The starting design is a 123-residue nanobody modelled against beta-hydroxyacyl-ACP dehydratase, where it sits on a surface made mostly of beta strands.

Target sequence: MTTTTTTTTSYDTPALLNLLPHRPPILMIDRLEVAEDGSSATGYKSIGIDEPCFQETEATGSKAYPHALIVESLGQAAAALWLHREAGSPEAAGTLYFAKAEGVTFLRDVFPGDELVHEIRFDRSIRGTAFMSGRTLLNGEQVTVVESIIAAAR

Starting design: QVQLQESGGGLVQAGGSLRLSCTASGRSLSLYYMGWFRQAPGKEREFVATVTGKLGNTDYADSVKGRFTISRDNAKNTVYLQMNSLKPEDTAVYYCAAASFGRIYSASDVDYWGQGTQVTVSS

Modelled complex:
Amino acid sequence: MTTTTTTTTSYDTPALLNLLPHRPPILMIDRLEVAEDGSSATGYKSIGIDEPCFQETEATGSKAYPHALIVESLGQAAAALWLHREAGSPEAAGTLYFAKAEGVTFLRDVFPGDELVHEIRFDRSIRGTAFMSGRTLLNGEQVTVVESIIAAAR
Amino acid sequence: QVQLQESGGGLVQAGGSLRLSCTASGRSLSLYYMGWFRQAPGKEREFVATVTGKLGNTDYADSVKGRFTISRDNAKNTVYLQMNSLKPEDTAVYYCAAASFGRIYSASDVDYWGQGTQVTVSS
Repeated sequence: MTTTTTTTTSYDTPALLNLLPHRPPILMIDRLEVAEDGSSATGYKSIGIDEPCFQETEATGSKAYPHALIVESLGQAAAALWLHREAGSPEAAGTLYFAKAEGVTFLRDVFPGDELVHEIRFDRSIRGTAFMSGRTLLNGEQVTVVESIIAAAR
Repeated sequence: QVQLQESGGGLVQAGGSLRLSCTASGRSLSLYYMGWFRQAPGKEREFVATVTGKLGNTDYADSVKGRFTISRDNAKNTVYLQMNSLKPEDTAVYYCAAASFGRIYSASDVDYWGQGTQVTVSS
């Protein structure tokens, strides 16, 4: 058996709090793994029944996690990859970051108890604007696709 | 699983045109990133063109820009490569490519390949 080891950079929750400006309950990723060359990242989000979006009085257990929050969670993983790539740059400190998602398709609902896996790839950077691609998996199957994620440094 | 079948290859004179088609079965291509690669004898497969799924954004290898156009018809589950102003250097086996995630620029980005169709450009 031939094994190839690829070193990743892991961000646990404390590390993400130092990297991203988001805070609970607005921080919507639990951890992030970044590929050695910074070309991709995997973000993880466990959906809890106690999250604010589930505080209505409607039927328990049948309420899907809002689509907009899936995209927000995925977008935070993309922002984290962008900030990771900018680490060590003199211009990175204090910079506002903006993420925009285009070409979004929702394939199936997800629910409390599910673990979302966000896959992000860096495509290119043009004049300080980063273009990335993303998708969200549940149990290895695509549940959301985002063709274009745009992050801009200011 | 996605199965890709190319067609439209053949022999053409330099300066001529040819249109390749790639039809998928098994799944709809509408969310797939699609592309074309080519392989001349004794060379590695090289990127030719790519198109995204929903947004339809395209990109091309420098050697074919302005001469080749990639397009897709999701209703027919088909991707096309229009090749104009063909040169003998375009002679290769052309492969349709699909990826479920990420833009296609290299062979390592590809999840599914077609079987290939020969294009031969004579002088």

Residues are numbered sequentially along each chain, not by an antibody scheme. In the binder's CDR1, L31 rests against target T105 and L107, and Y33 against target E147. CDR2 residues T52 to L55 gather around that glutamate with hydrogen bonds, mostly from their backbone. In CDR3, F101 lies across target residues 119–121 and 133–135, S100 hydrogen-bonds to target R135, and R103 forms a salt bridge with target D123.

All structures are computed, and each swap's effect is inferred from the predicted interface rather than measured.

## Mutant 1

What happens when the binder's CDR1 takes the swap Y33I?

It is predicted to boost binding and is carried forward. The tyrosine lay against target E147, while isoleucine makes no lasting contact. Binder G53 loses its backbone hydrogen bond to E147, and binder R103 no longer sits close to the like-charged target R124. Less repulsion may help, but the contacts do not clearly explain the gain.

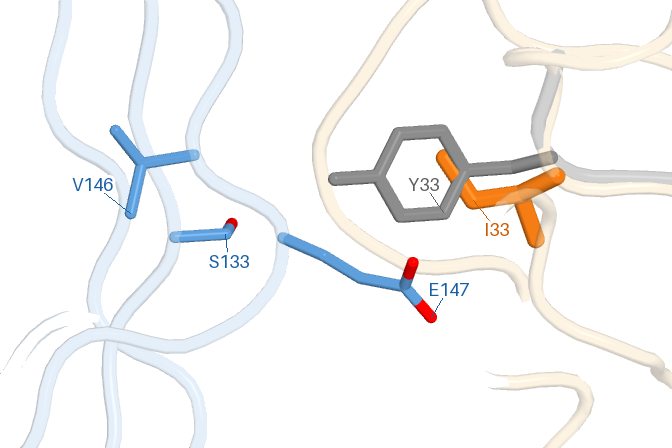
Y33I, with the old side chain gray, the new one orange, and target S133, V146 and E147 blue. Here and below, any dashes link polar atoms that lie close in one sampled model; the text goes by what most predictions agree on, which may be fewer bonds.

## Mutant 2

How does the design fare with T52V in CDR2 and G102Y in CDR3?

The pair is predicted to diminish binding sharply and is dropped. The binder can no longer be placed reliably on the target. Valine lacks the hydroxyl with which T52 bonded to target E147, and tyrosine adds bulk where G102 grazed target S133. Either change could be responsible.

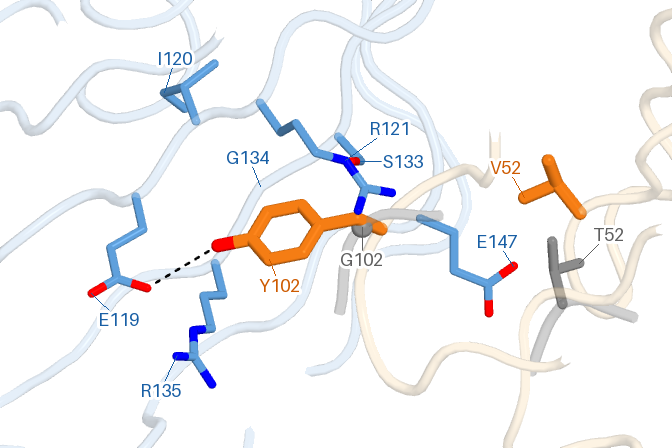
G102Y and T52V, shown with target R121, S133, R135 and E147.

## Mutant 3

What follows from L31T in CDR1 together with Y105R in CDR3?

These swaps are predicted to boost binding, giving a new best design so far. The smaller, more polar T31 keeps the contact with target T105 and trades L107 for V145. Binder position 105 has no stable contact before or after. Elsewhere, binder G53 regains its bond to target E147, T52 packs less against that glutamate, and R103 is again near target R124. Neither swap can be credited alone.

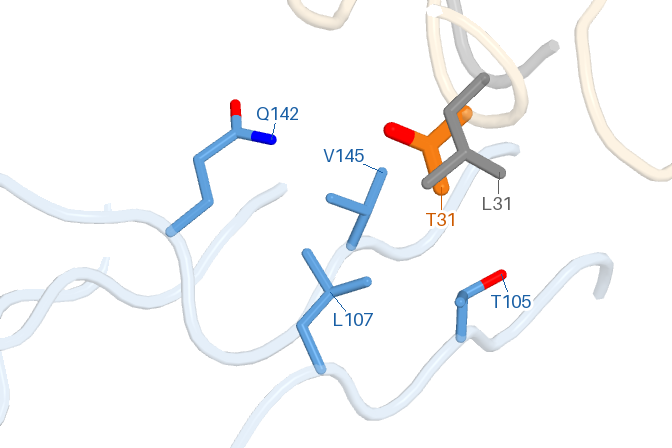
L31T, shown with target T105, L107, Q142 and V145.

## Mutant 4

What do L55S in CDR2 and R105N in CDR3 do?

They are predicted to diminish binding, so neither stays. Leucine lay against target E102, G103 and E147. Serine keeps the backbone bond to E147 and adds another hydrogen bond, but loses that packing. Binder N105 also gains a hydrogen bond, to target D123. The leucine's nonpolar cover may be worth more than these new polar contacts, which must compete with water.

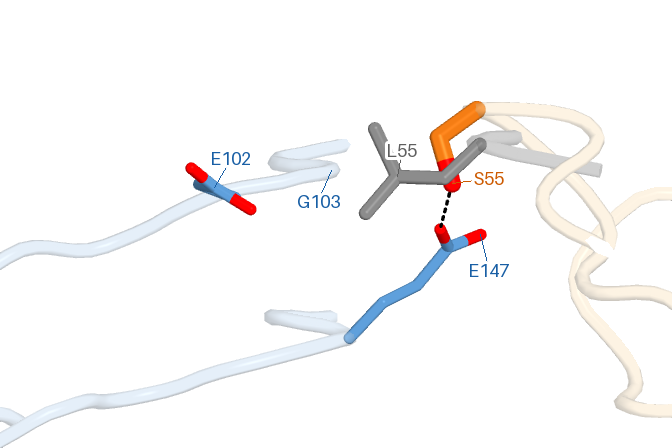
L55S, shown with target E102, G103 and E147.

## Mutant 5

How does binding respond to R27L in CDR1 and G53N in CDR2?

It is predicted to diminish greatly, and the mutant is set aside. L27 loses the arginine's faint contact with target E141. N53 only brushes target E147, where glycine made a backbone hydrogen bond. Glycine allows backbone shapes that most residues find costly, and this loop may depend on one.

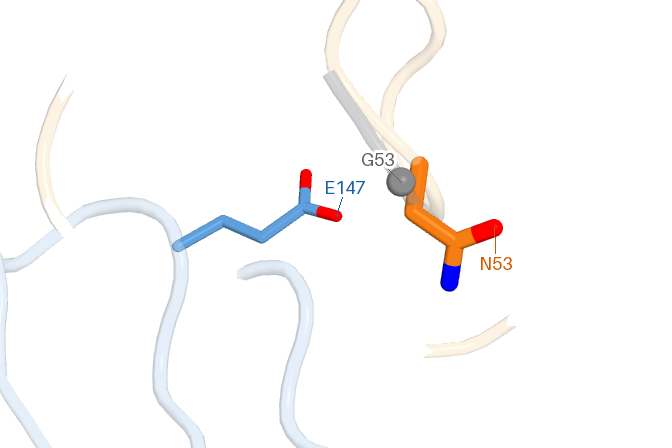
G53N, shown with target E147.

## Mutant 6

What about R27N alone in CDR1?

Predicted binding is essentially unchanged, and R27 stays. The glancing contact with target E141 disappears again, this time at no evident cost. That points to G53N as the likelier source of the previous loss, although leucine and asparagine need not behave alike at position 27.

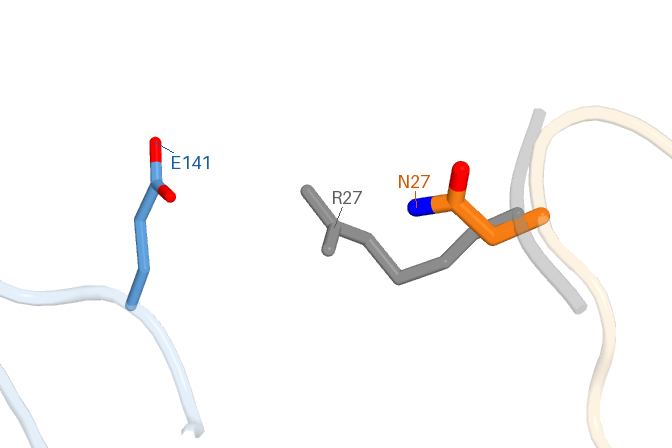
R27N, shown with target E141.

## Mutant 7

What is the effect of T52N in CDR2 with G102N in CDR3?

This mutant is predicted to diminish binding severely and is discarded. T52 had bonded to target E147, and G102 had skimmed target R121 and S133, but now no dependable arrangement of the complex emerges. Polar replacements thus fare poorly too, suggesting a need for a particular size or shape. Since the two positions again change together, their roles cannot be separated.

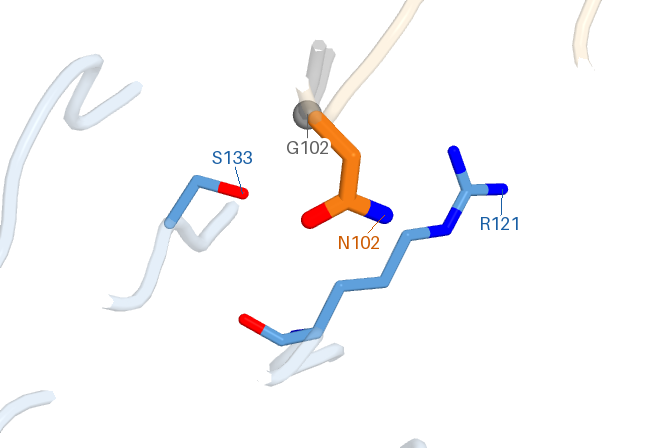
G102N, with the mutant laid onto the earlier design's pose and target R121 and S133 drawn.

## Mutant 8

Within CDR3, what comes of F101I and R105G?

They leave predicted binding about level and are not adopted. Isoleucine covers the same target residues as phenylalanine (E119, R121, S133, G134 and R135), though without the backbone bond to R121. Binder position 105 still has no regular partner. Binder T52 and S100 lose their hydrogen bonds, while T31 gains one to target Q142 and the G102 backbone gains one to target S133. An aromatic ring at 101 appears dispensable here when another hydrophobic group takes its place.

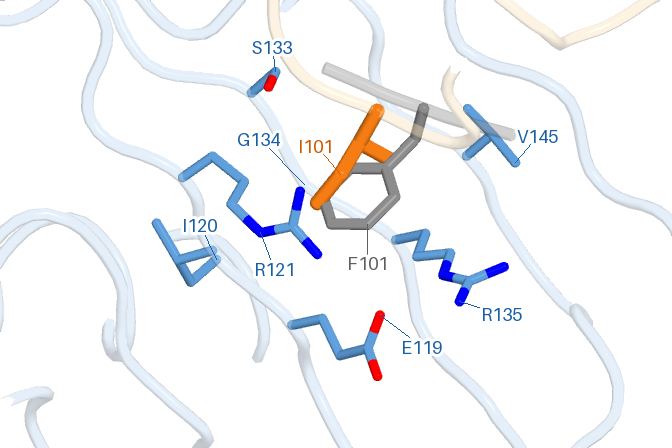
F101I, shown with target E119, R121, S133, G134 and R135.

## Mutant 9

What happens with G53R and L55N in CDR2, plus F101Q and R105N in CDR3?

Together they are predicted to diminish binding steeply, and all are dropped. The binder's placement is too uncertain to read new contacts from. Polar amides replace the hydrophobic L55 and F101, which both lay against the target, and a long side chain replaces the glycine that bonded to target E147. Any of these could hurt, while R105 had no firm contact to lose.

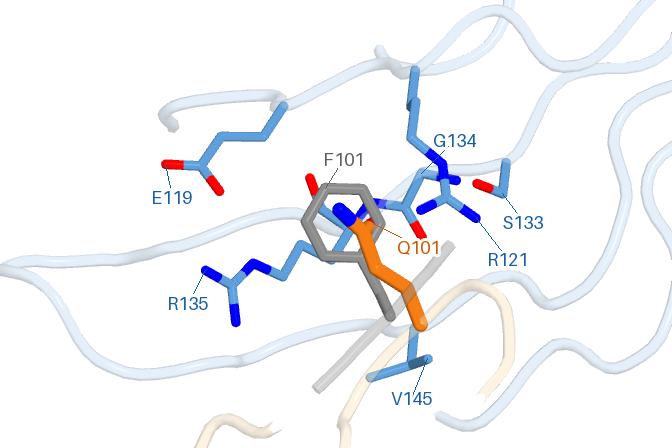
F101Q, shown with target E119, R121, S133, G134 and R135.

## Mutant 10

How does G53W fare on its own in CDR2?

The swap is predicted to diminish binding, so glycine remains. Tryptophan loses the backbone bond to target E147 and finds no lasting contact of its own, although binder T52 now leans on that glutamate. This isolated change supports the idea that position 53 contributes through its backbone and gains nothing from bulk.

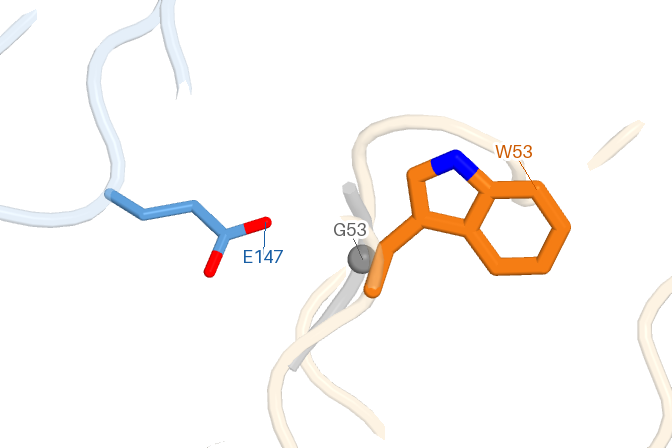
G53W, shown with target E147.

## Mutant 11

What does R105K do in CDR3?

Binding is predicted to hold steady, and the best design so far keeps R105. Both side chains are long and positively charged, and neither engages the target consistently in this setting, which probably explains the indifference.

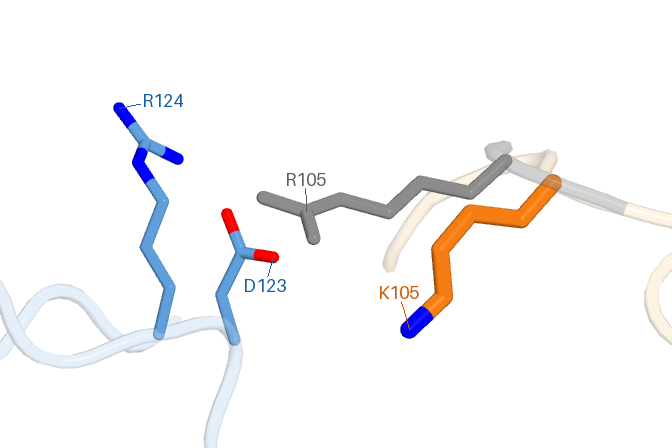
R105K, shown with target D123 and R124.

## Mutant 12

And what of S100T, also in CDR3?

It makes no appreciable difference to predicted binding and is not kept. Threonine, like serine, carries a hydroxyl and hydrogen-bonds to target R135. Its extra methyl group seems to fit without adding anything.

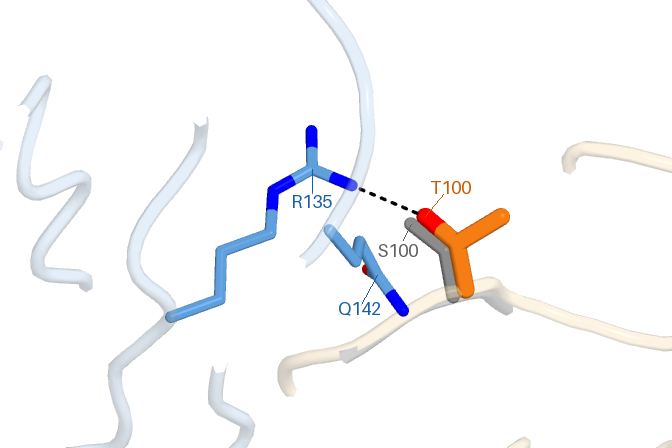
S100T, shown with target R135 and Q142.

## Mutant 13

What results from R27H and I33V in CDR1, G56I in CDR2 and R103F in CDR3?

The combination is predicted to boost binding, and all four swaps are carried forward. R103 had paired with target D123 but sat near the like-charged R124. F103 gives up the salt bridge, lies along target R121, F122 and D123, and makes a backbone hydrogen bond to R121. Binder G102 gains a backbone bond to target S133, and binder D109 a salt bridge to target R121.

H27 loses the light touch on target E141, and positions 33 and 56 have no persistent contact before or after. The contacts make R103F the likeliest contributor, but it is not tested alone.

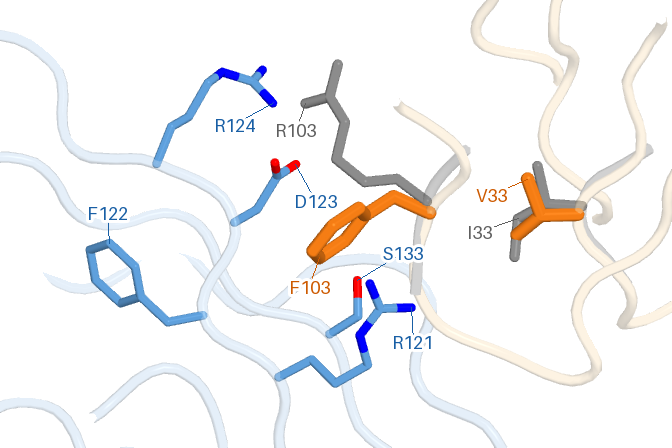
R103F and I33V, shown with target R121, F122, D123, R124 and S133.

## Mutant 14

How does the design respond to S100Q, F101Y, F103W and R105S, all in CDR3?

These swaps are predicted to diminish binding heavily, and none is retained. Q100 merely grazes target R135 and Q142, losing serine's hydrogen bond. Y101 keeps its patch and hydrogen-bonds to target R121, but W103 rests on target D123 and R124, leaving R121 and F122. S105 removes a salt bridge to target D123 that R105 makes in the best design so far. The bonds from binder G102 and D109 also vanish, suggesting that the whole loop sits less well.

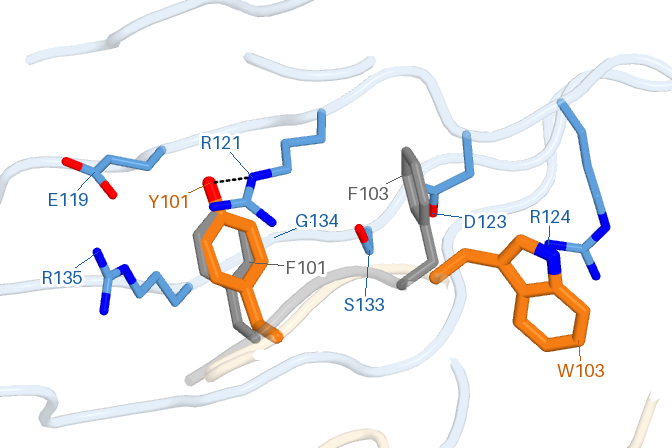
F101Y and F103W, shown with target E119, R121, D123, R124 and R135.

## Mutant 15

What do T31R in CDR1 and D109V in CDR3 bring?

They are predicted to diminish binding and are left behind. R31 contacts target L107 in place of T105 and V145. V109 still touches target R121 but cannot form a salt bridge. Binder F103 loses its hold on R121, and G102 its bond to target S133. A new salt bridge from binder D59 to target R124 and added packing of binder R105 against target D123 apparently do not compensate. Either swap may account for the loss.

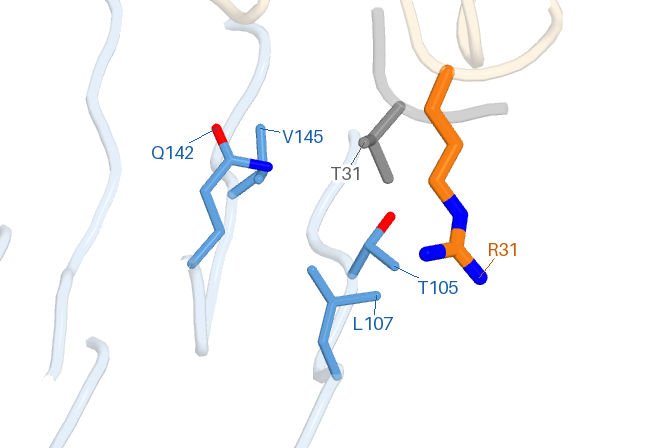
T31R, shown with target T105, L107, Q142 and V145.

## What this target favors

The best design overall is mutant 13, predicted to bind far better than the start. It carries R27H, L31T, Y33V, G56I, R103F and Y105R.

Final design: QVQLQESGGGLVQAGGSLRLSCTASGHSLSTYVMGWFRQAPGKEREFVATVTGKLINTDYADSVKGRFTISRDNAKNTVYLQMNSLKPEDTAVYYCAAASFGFIRSASDVDYWGQGTQVTVSS

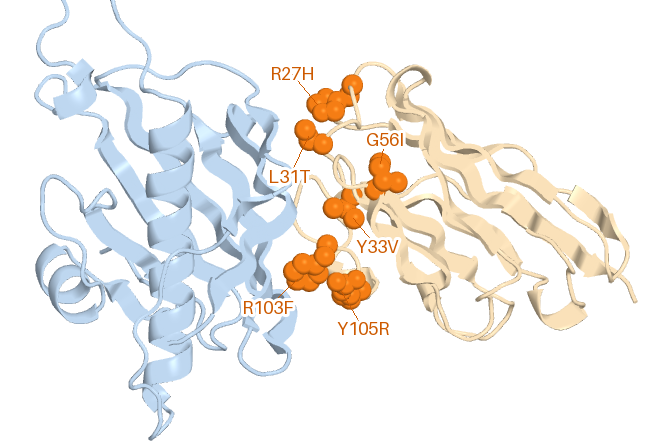
The whole final complex, with the target pale blue, the binder pale orange, and side chains that differ from the start as orange spheres.

The predictions favor a binder that holds two patches. Around target E147, CDR2 does best with a hydroxyl-bearing T52, glycine at 53 and a hydrophobic L55, with the backbones of K54 and L55 supplying hydrogen bonds. Nearby, a compact binder T31 fits against target T105 and V145.

Along target residues 119–124 and 133–135, the predictions favor a CDR3 with a small hydroxyl side chain at 100, a hydrophobic one at 101, glycine at 102 and phenylalanine at 103. Binder D109 complements target R121, and binder R105 pairs with target D123 in the final design, although position 105 tolerates change earlier on.

The predictions argue against replacing G53, changing T52 and G102 together, making the hydrophobic contacts polar, or enlarging several CDR3 side chains at once. Most of these preferences come from combined swaps, so they are firmer for each patch than for any single residue.